Mutating a minibinder against ATP synthase subunit delta

The target was ATP synthase subunit delta from Mycoplasmopsis pulmonis, or possibly one domain of it: MIDNHYVQSSAKALSQIAFEEKKEKLFLNQLFIIKNIFSYNPEVVEYLASGSIKLENKKKFIEEIFDLIEPLILNFLLMAVEDNKIKYLDNIFLKAILTINKKLNIENGIIYTTLKLSDKKLLEIEKKLSVFLKKEVKLLNLIDKELISGYEIQVGDFKQRNNVASWIDQMALSIKKGD

The starting design was a 65-residue minibinder: MSKKEKLRKEFSKEMKKIRKELNKIVKEELEKNGKLSPETEKKQNEYVKVFVEQFPKLYSDDEDE

The two are predicted to dock like this:
């Protein structure tokens, strides 16, 4: 049993529930908010993963801090704490979000940068890619400190490094000339 | 009801009140803009920071901090 299997199975289950309940947008919003809370507040993950904290208190922590989330998402968090799988939640939620977007016919992508992009810059890149790919594009910004500068984008079969705006401009020129 | 249980209930009541108001703003911004404003993100992080600092103290076996 490898941890990747748990991540894949859990993400599939969450996305499947979202579609069965017809709550796709609600799940996207709540999974994104929870993922961001864990990312910006690592001490939350440290508390929930700690071997010295009683399970009862970890469950109460989740029930108290995440008021008004979907009961099925809450139950998943409680099970993840019980199974000691909190450290995988970031990857699980990422994959669930990507899976839901894919089923909604939104072209999913990841943009790797050395520093987090502003929301404005991220939207600008999504817009330019959407025009180029002729599809709605949603990007998740992940940090890759191994990059010297610039970025790396992966959207479906499309992969671009360095400057997305410059690459898109070059492709637009190529399409006009060579159709 | 013990003194510590009274504090836990008051903490839960106050944090729920703050969370309720915050969730209303969050819902409006997500519906309108698809994301949270920097001001709302700051309020969300302040709420979470208070919660993660105080909850372990209230629910620890230690009587003193």
């Amino acid at each position: 049993m490898i941890d990747n299997h748990y991540v894949q199975s859990s993400a599939k289950a969450l996305s499947q529930i979202a579609f069965e309940e017809k709550k796709e947008k609600l799940f996207l919003n709540q999974l994104f908010i929870i993922k961001n809370i864990f990312s910006y507040n690592p001490e939350v993950v440290e508390y929930l993963a700690s071997g010295s904290i009683k399970l009862e208190n970890k469950k109460k922590f989740i029930e108290e801090i995440f008021d008004l989330i979907e009961p099925l998402i809450l139950n998943f968090l409680l099970m993840a704490v019980e199974d000691n799988k909190i450290k995988y939640l970031d990857n699980i939620f990422l994959k669930a979000i990507l899976t839901i977007n894919k089923k909604l016919n939104i072209e999913n992508g990841i943009i790797y940068t050395t520093l987090k992009l502003s929301d404005k810059k991220l939207l600008e890149i999504e817009k330019k890619l959407s025009v180029f790919l002729k599809k709605e594009v949603k990007l998740l910004n992940l940090i890759d400190k191994e990059l010297i500068s610039g970025y790396e984008i992966q959207v479906g079969d499309f992969k671009q490094r360095n400057n997305v705006a410059s690459w898109i401009d070059q492709m637009a020129l190529s399409i006009k000339k060579g159709d | 009801m013990s003194k510590k249980e009274k504090l836990r209930k008051e903490f839960s009541k106050e944090m729920k009140k703050i969370r309720k108001e915050l969730n209303k703003i969050v819902k409006e911004e997500l519906e309108k803009n698809g994301k949270l404003s920097p001001e709302t993100e700051k309020k969300q992080n302040e709420y979470v920071k208070v919660f993660v600092e105080q909850f372990p103290k209230l629910y620890s076996d230690d009587e003193d901090e």

The site was mostly helical, with nonpolar target residues such as Ile33, Ile37, Val44, Phe61 and Ile65 among polar ones such as Asn36, Glu43, Asn57, Lys60 and Glu64. The binder faced it with two helices and adjoining loops. Every structure and binding effect described here came from computation, not experiment. Each round mutated the working design, meaning the best one so far.

1. F55V/D61Q came out far behind the starting design in the prediction. Binder Phe55 had rested against target Tyr47, Lys60 and Phe61, while binder Asp61 had formed a salt bridge with target Lys54. The variant could not be placed reliably. Valine has less reach than phenylalanine and glutamine lacks aspartate's charge, so either mutation could have contributed.

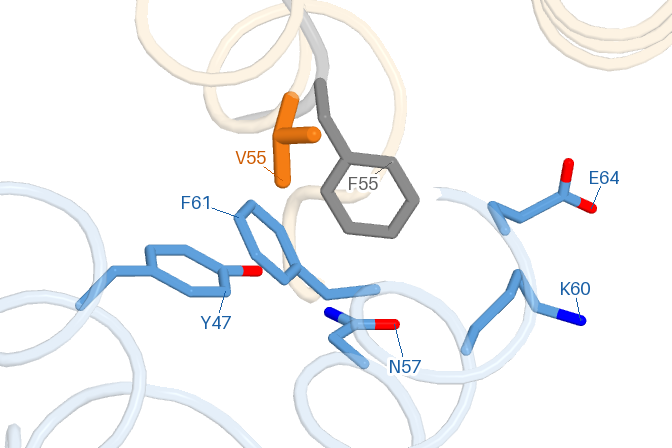
F55V laid onto the earlier pose near target Tyr47, Lys60 and Phe61, with the old side chain gray, the new one orange and target residues blue. Each close-up shows one of several predicted models, with close polar atoms joined by dashes; the description keeps to bonds found in a majority of the models.

2. Y47N/Y59D was predicted to bind much more weakly. Binder Tyr47 had only grazed target Glu64 and Ile65, whereas binder Tyr59 had lain against target Lys60 and hydrogen-bonded through its backbone to target Asn57. No dependable pose emerged. Trading two rings for short polar groups may have removed too much packing surface.

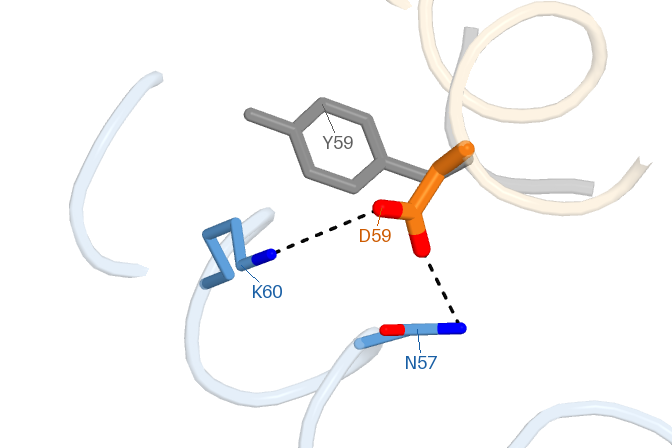
Y59D with target Asn57 and Lys60.

3. With V48A/V52S, the design fell behind in the prediction. Binder Val48 had touched target Ile37, Asn41 and Ile65, and binder Val52 had touched target Glu43, Val44 and Phe61. The binder adopted a different pose, in which neither replacement kept a steady contact. This largely greasy patch probably needed more nonpolar bulk than alanine and serine offered.

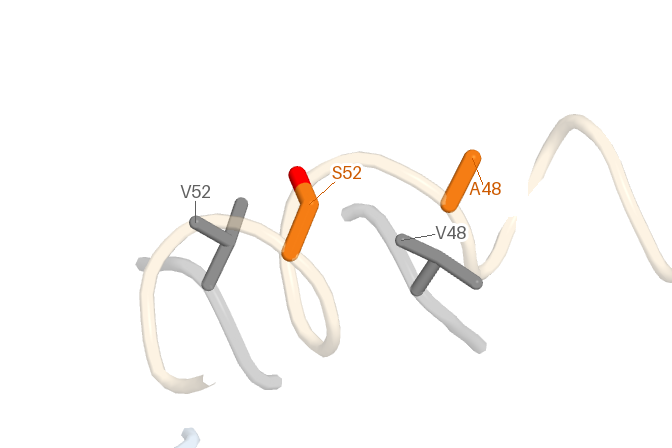
V48A/V52S with the old binder laid onto the new pose and no target residue close enough to draw.

4. F55Y/Y59F was predicted to bind far more weakly. The pair added a hydroxyl to the binder ring beside target Tyr47, Lys60 and Phe61, and removed one from the ring beside target Asn57 and Lys60. The variant had no trustworthy pose, and the old contacts did not explain so large a penalty for such conservative changes.

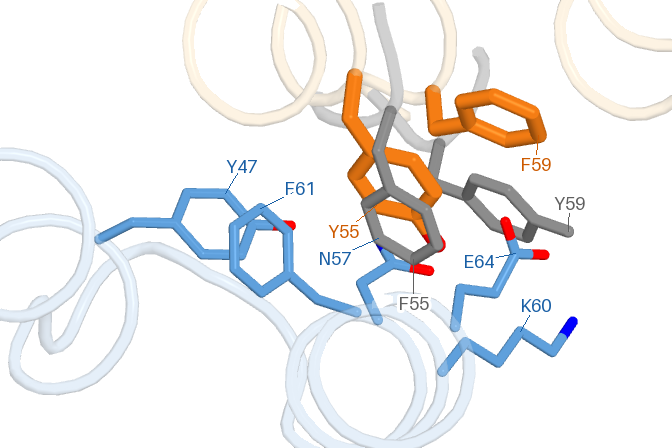
F55Y/Y59F with target Tyr47, Asn57, Lys60, Phe61 and Glu64.

5. The prediction put K35S/F55A far behind. Binder Lys35, in a loop, had leaned on target Asp119, and serine removed both its length and its charge. Alanine took away the ring at binder position 55 that had met target Tyr47, Lys60 and Phe61. With the pose uncertain, the two losses could not be weighed separately.

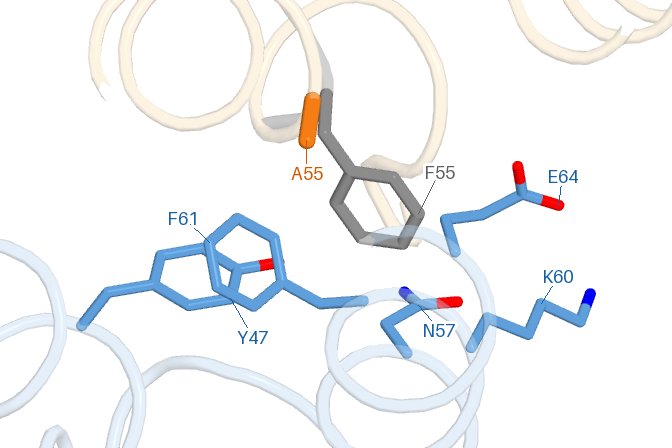
F55A with target Tyr47, Lys60 and Phe61.

6. S12Y/F55D also came out far behind in the prediction, without a reliable pose. Binder Ser12 had hydrogen-bonded to target Glu64, and tyrosine was much bulkier. Aspartate at binder position 55 put a charge where a ring had met the aromatic target residues Tyr47 and Phe61, a plausible mismatch because charged groups are costly to bury.

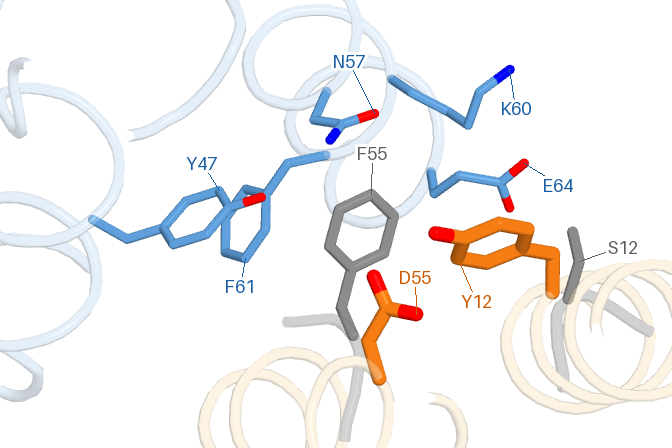
S12Y/F55D laid onto the earlier pose near target Tyr47, Lys60, Phe61 and Glu64.

7. For L30N/N45W, predicted binding was much weaker. Binder Leu30 had sat against target Asn29 and Ile33, but asparagine held no steady contact. Binder Asn45 had touched target Tyr40 and hydrogen-bonded to target Asn41, while tryptophan met target Ile33, Ile37 and Leu140 instead. The pose shifted, and the bond from binder Ser12 to target Glu64 disappeared. The new nonpolar contacts apparently did not make up for the disruption.

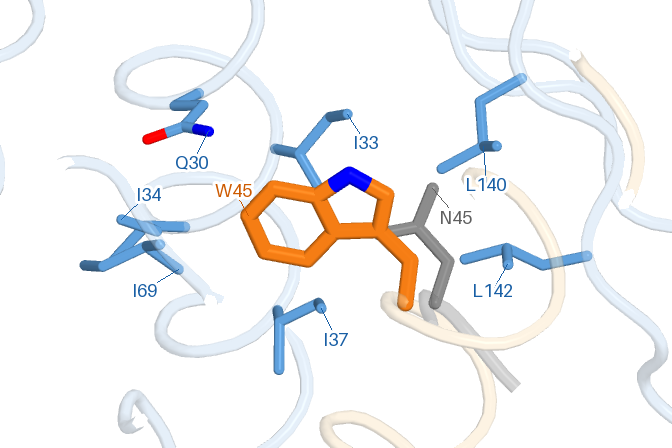
N45W with target Ile33, Ile37 and Leu140, the old binder laid onto the new pose.

8. R19H/F51I was predicted to bind more weakly. Binder Arg19 had only brushed target Ile65 and Asp67, and histidine settled against Asp67. Isoleucine kept the same target neighbors as binder Phe51, namely Phe61, Glu64 and Ile65. However, binder Val52 lost target Val44 and Phe61, and binder Ser12 lost its hydrogen bond. A branched side chain may have supported the surrounding fit less well than a flat ring.

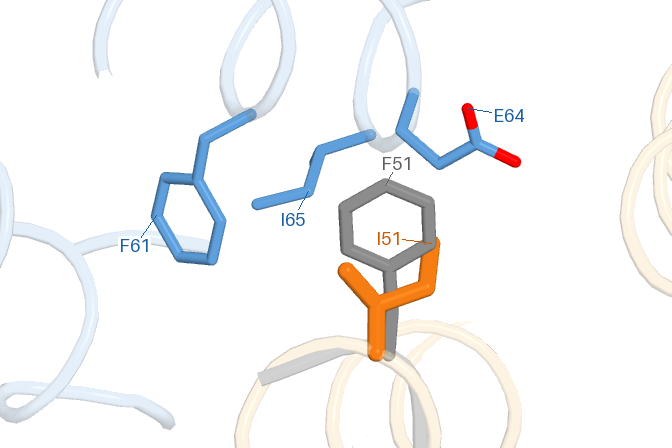
F51I with target Phe61, Glu64 and Ile65.

9. R19E/F51Q came out behind in the prediction. Glutamate at binder position 19 brought a negative charge close to target Asp67, where arginine had been positive. Of the three target partners of binder Phe51, glutamine kept only Ile65. Repulsion and reduced packing were both plausible causes, despite a new hydrogen bond from binder Tyr47 to the backbone of target Glu64.

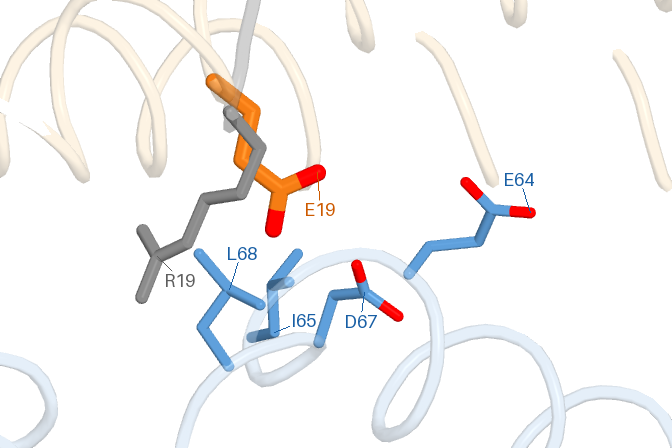
R19E with target Glu64, Ile65, Asp67 and Leu68.

10. R19S/F55A was predicted to bind far more weakly and could not be positioned with confidence. Serine removed the binder's positive charge near target Asp67, and alanine again removed the ring beside target Tyr47, Lys60 and Phe61. Similar results for F55A with two different companion mutations suggested that the ring mattered, though neither round isolated it.

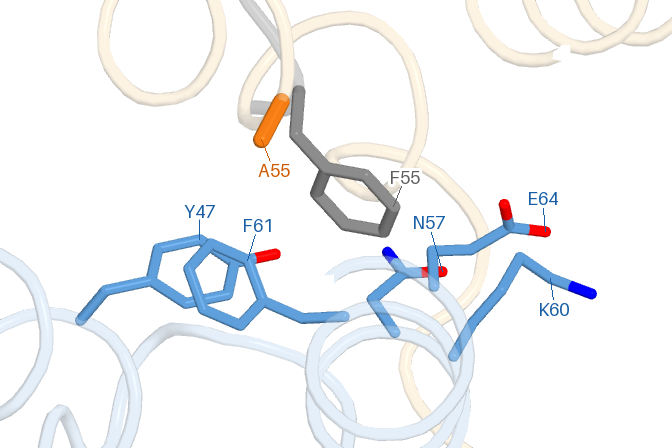
F55A laid onto the earlier pose near target Tyr47, Lys60 and Phe61.

11. K35R/Y59P trailed the working design in the prediction. Binder Arg35 touched target Leu122 and formed a salt bridge with target Glu126, replacing lysine's contact with target Asp119. Binder Pro59 kept neither tyrosine's contact with target Lys60 nor its backbone bond to target Asn57. Proline lacks an amide hydrogen and restricts the backbone, which may have outweighed the new salt bridge.

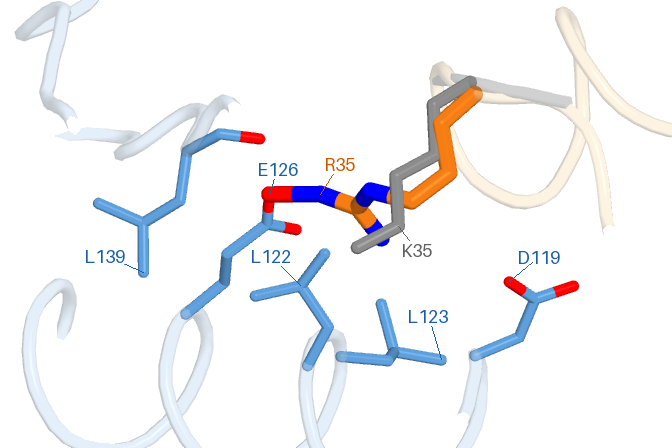
K35R with target Asp119, Leu122 and Glu126, the old binder laid onto the new pose.

12. S12H/S60A came out ahead in the prediction and became the working design. Binder His12 exchanged serine's hydrogen bond to target Glu64 for packing against target Lys60 and Glu64. Binder position 60 had no steady contact before or after. Elsewhere, binder Asn23, Leu36 and Phe55 gained target Asp67, Ile33 and Asn57, respectively. Histidine's broader surface may have helped, but an indirect effect of alanine remained possible.

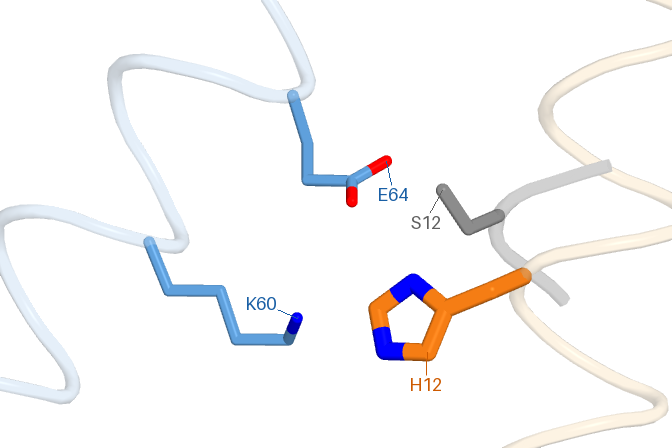
S12H with target Lys60 and Glu64.

13. L7K/E41Q left predicted binding about the same and was not kept. Binder position 7 made no steady target contact with either residue. Binder Glu41 had scarcely reached target Asn36, whereas glutamine, whose amide can donate hydrogen bonds, bonded to the backbone of target Ile33 and touched Ile33 and Asn36. Binder Asn45 also gained hydrogen bonds, while binder Leu30 lost target Asn29. The added contacts brought no net advantage.

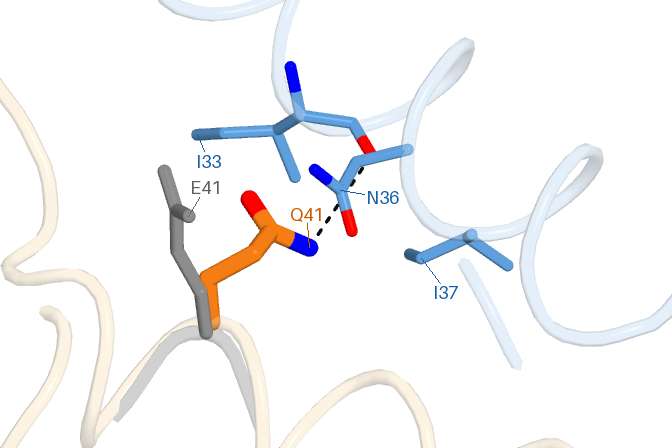
E41Q with target Ile33, Asn36 and Ile37, the old binder laid onto the new pose.

14. E41Q/V52F was predicted to bind more tightly, and both mutations were carried forward. Binder Gln41 again bonded to the backbone of target Ile33 and touched target Asn36. Binder Phe52 kept valine's contacts with target Glu43, Val44 and Phe61 and extended to target Tyr47. Since E41Q had brought no gain alongside L7K, fuller packing by the ring was the likelier explanation, although V52F was never tried alone.

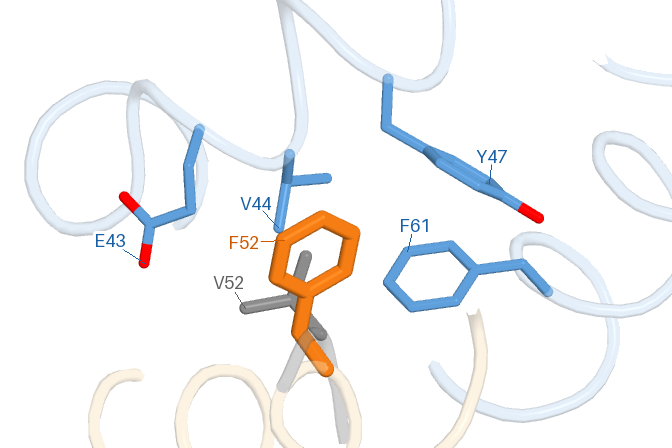
V52F with target Glu43, Val44, Tyr47 and Phe61.

15. F55Y/E63D came out level in the prediction, so the working design stayed as it was. Binder Tyr55 retained target Tyr47, Asn57 and Phe61, lost target Lys60, and hydrogen-bonded to the backbones of Asn57 and Phe61. Binder Asp63, unlike the glutamate before it, engaged the target, touching Ile53 and bonding to the backbone of Lys54. Tyrosine at position 55 thus seemed acceptable in this setting, which cautioned against blaming it alone for round 4.

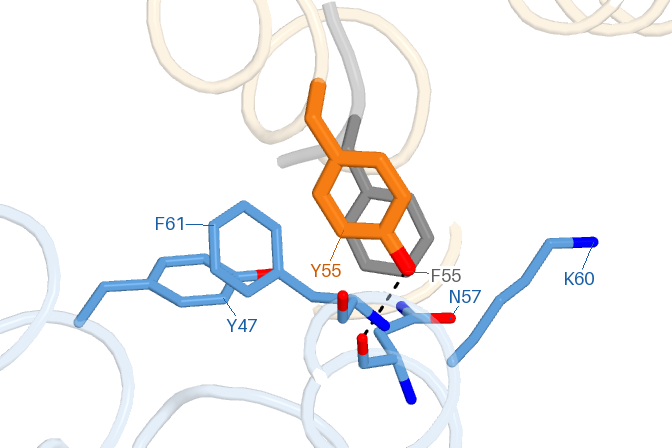
F55Y with target Tyr47, Asn57, Lys60 and Phe61.

16. Y47H/Q54T moved ahead in the prediction and became the working design. Binder Tyr47 had touched target Ile65, but histidine made no steady contact, and neither residue at binder position 54 made one. Binder Arg19 now lay against target Ile65, while binder Val26 and Lys27 lost target Leu68 and binder Gln41 lost its hydrogen bond. These contacts did not readily account for the gain.

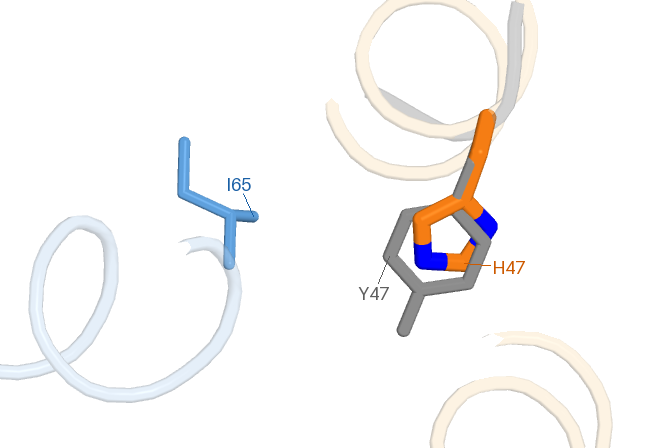
Y47H with target Ile65.

17. K35E/F52Y was predicted to bind much more weakly and was not kept. Binder Lys35, by then only skimming target Asn29, had its charge reversed. Binder Phe52 gained a hydroxyl where it had nestled among target Glu43, Val44, Tyr47 and Phe61. Burying that polar group may have been costly, but no reliable pose emerged and the charge reversal could also have been responsible.

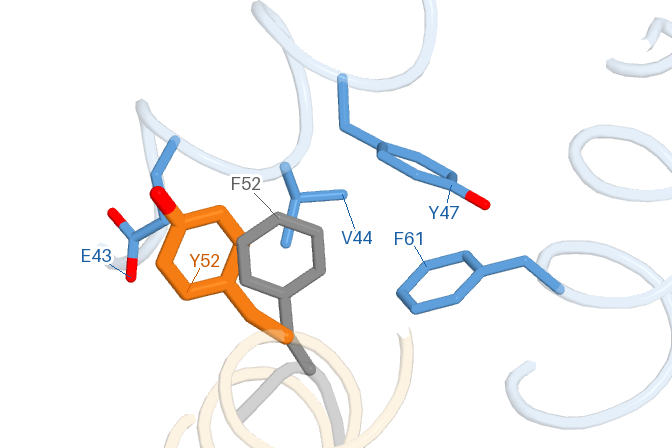
F52Y laid onto the earlier pose near target Glu43, Val44, Tyr47 and Phe61.

The best design overall, from round 16, carried S12H/E41Q/Y47H/V52F/Q54T/S60A and came out far ahead of the start in the prediction, with a confidently modelled interface: MSKKEKLRKEFHKEMKKIRKELNKIVKEELEKNGKLSPETQKKQNEHVKVFFETFPKLYADDEDE

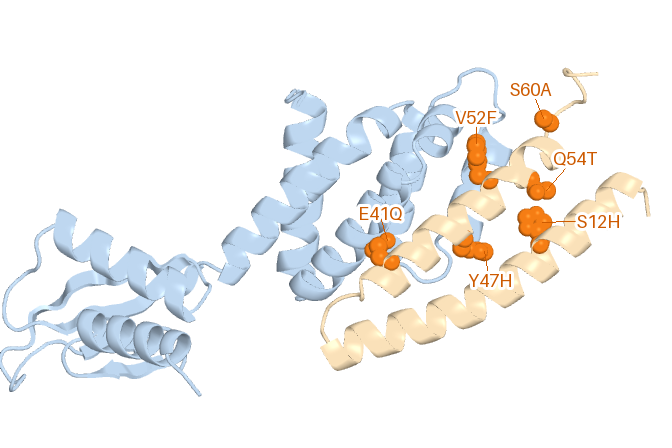
The whole final complex, with the target pale blue, the binder pale orange and side chains that differ from the start as orange spheres.

For this target, the predictions favored a nonpolar, largely aromatic face on the binder's second helix. Binder Val48 covered target Ile37 and Ile65, while binder Phe51, Phe52 and Phe55 gathered around target Phe61, with the last two and Pro56 also meeting target Tyr47. Phenylalanine was favored at 51 and 52, and an aromatic ring at 55. In the following loop, binder Tyr59 lay against target Asn57 and Lys60, and every variant that replaced it fell behind.

Around this core, the favored design offered complementary polar groups. Binder Arg19 formed salt bridges with target Glu64 and Asp67, and binder Lys49 formed one with target Glu43. Binder Asn23 and Glu46 hydrogen-bonded to target Asp67 and Tyr40, respectively. Binder His12 rested on target Glu64, and binder Gln41 on target Asn36, while binder Leu30 and Leu36 covered target Asn29 and Ile33.

The predictions disfavored variants with small or charged residues at binder position 55, shrunken side chains at 48 and 52, an acid at 19 near target Asp67, tryptophan at 45, proline at 59 or tyrosine at 52. Because mutations came in pairs, each of these preferences remained an inference about predicted binding.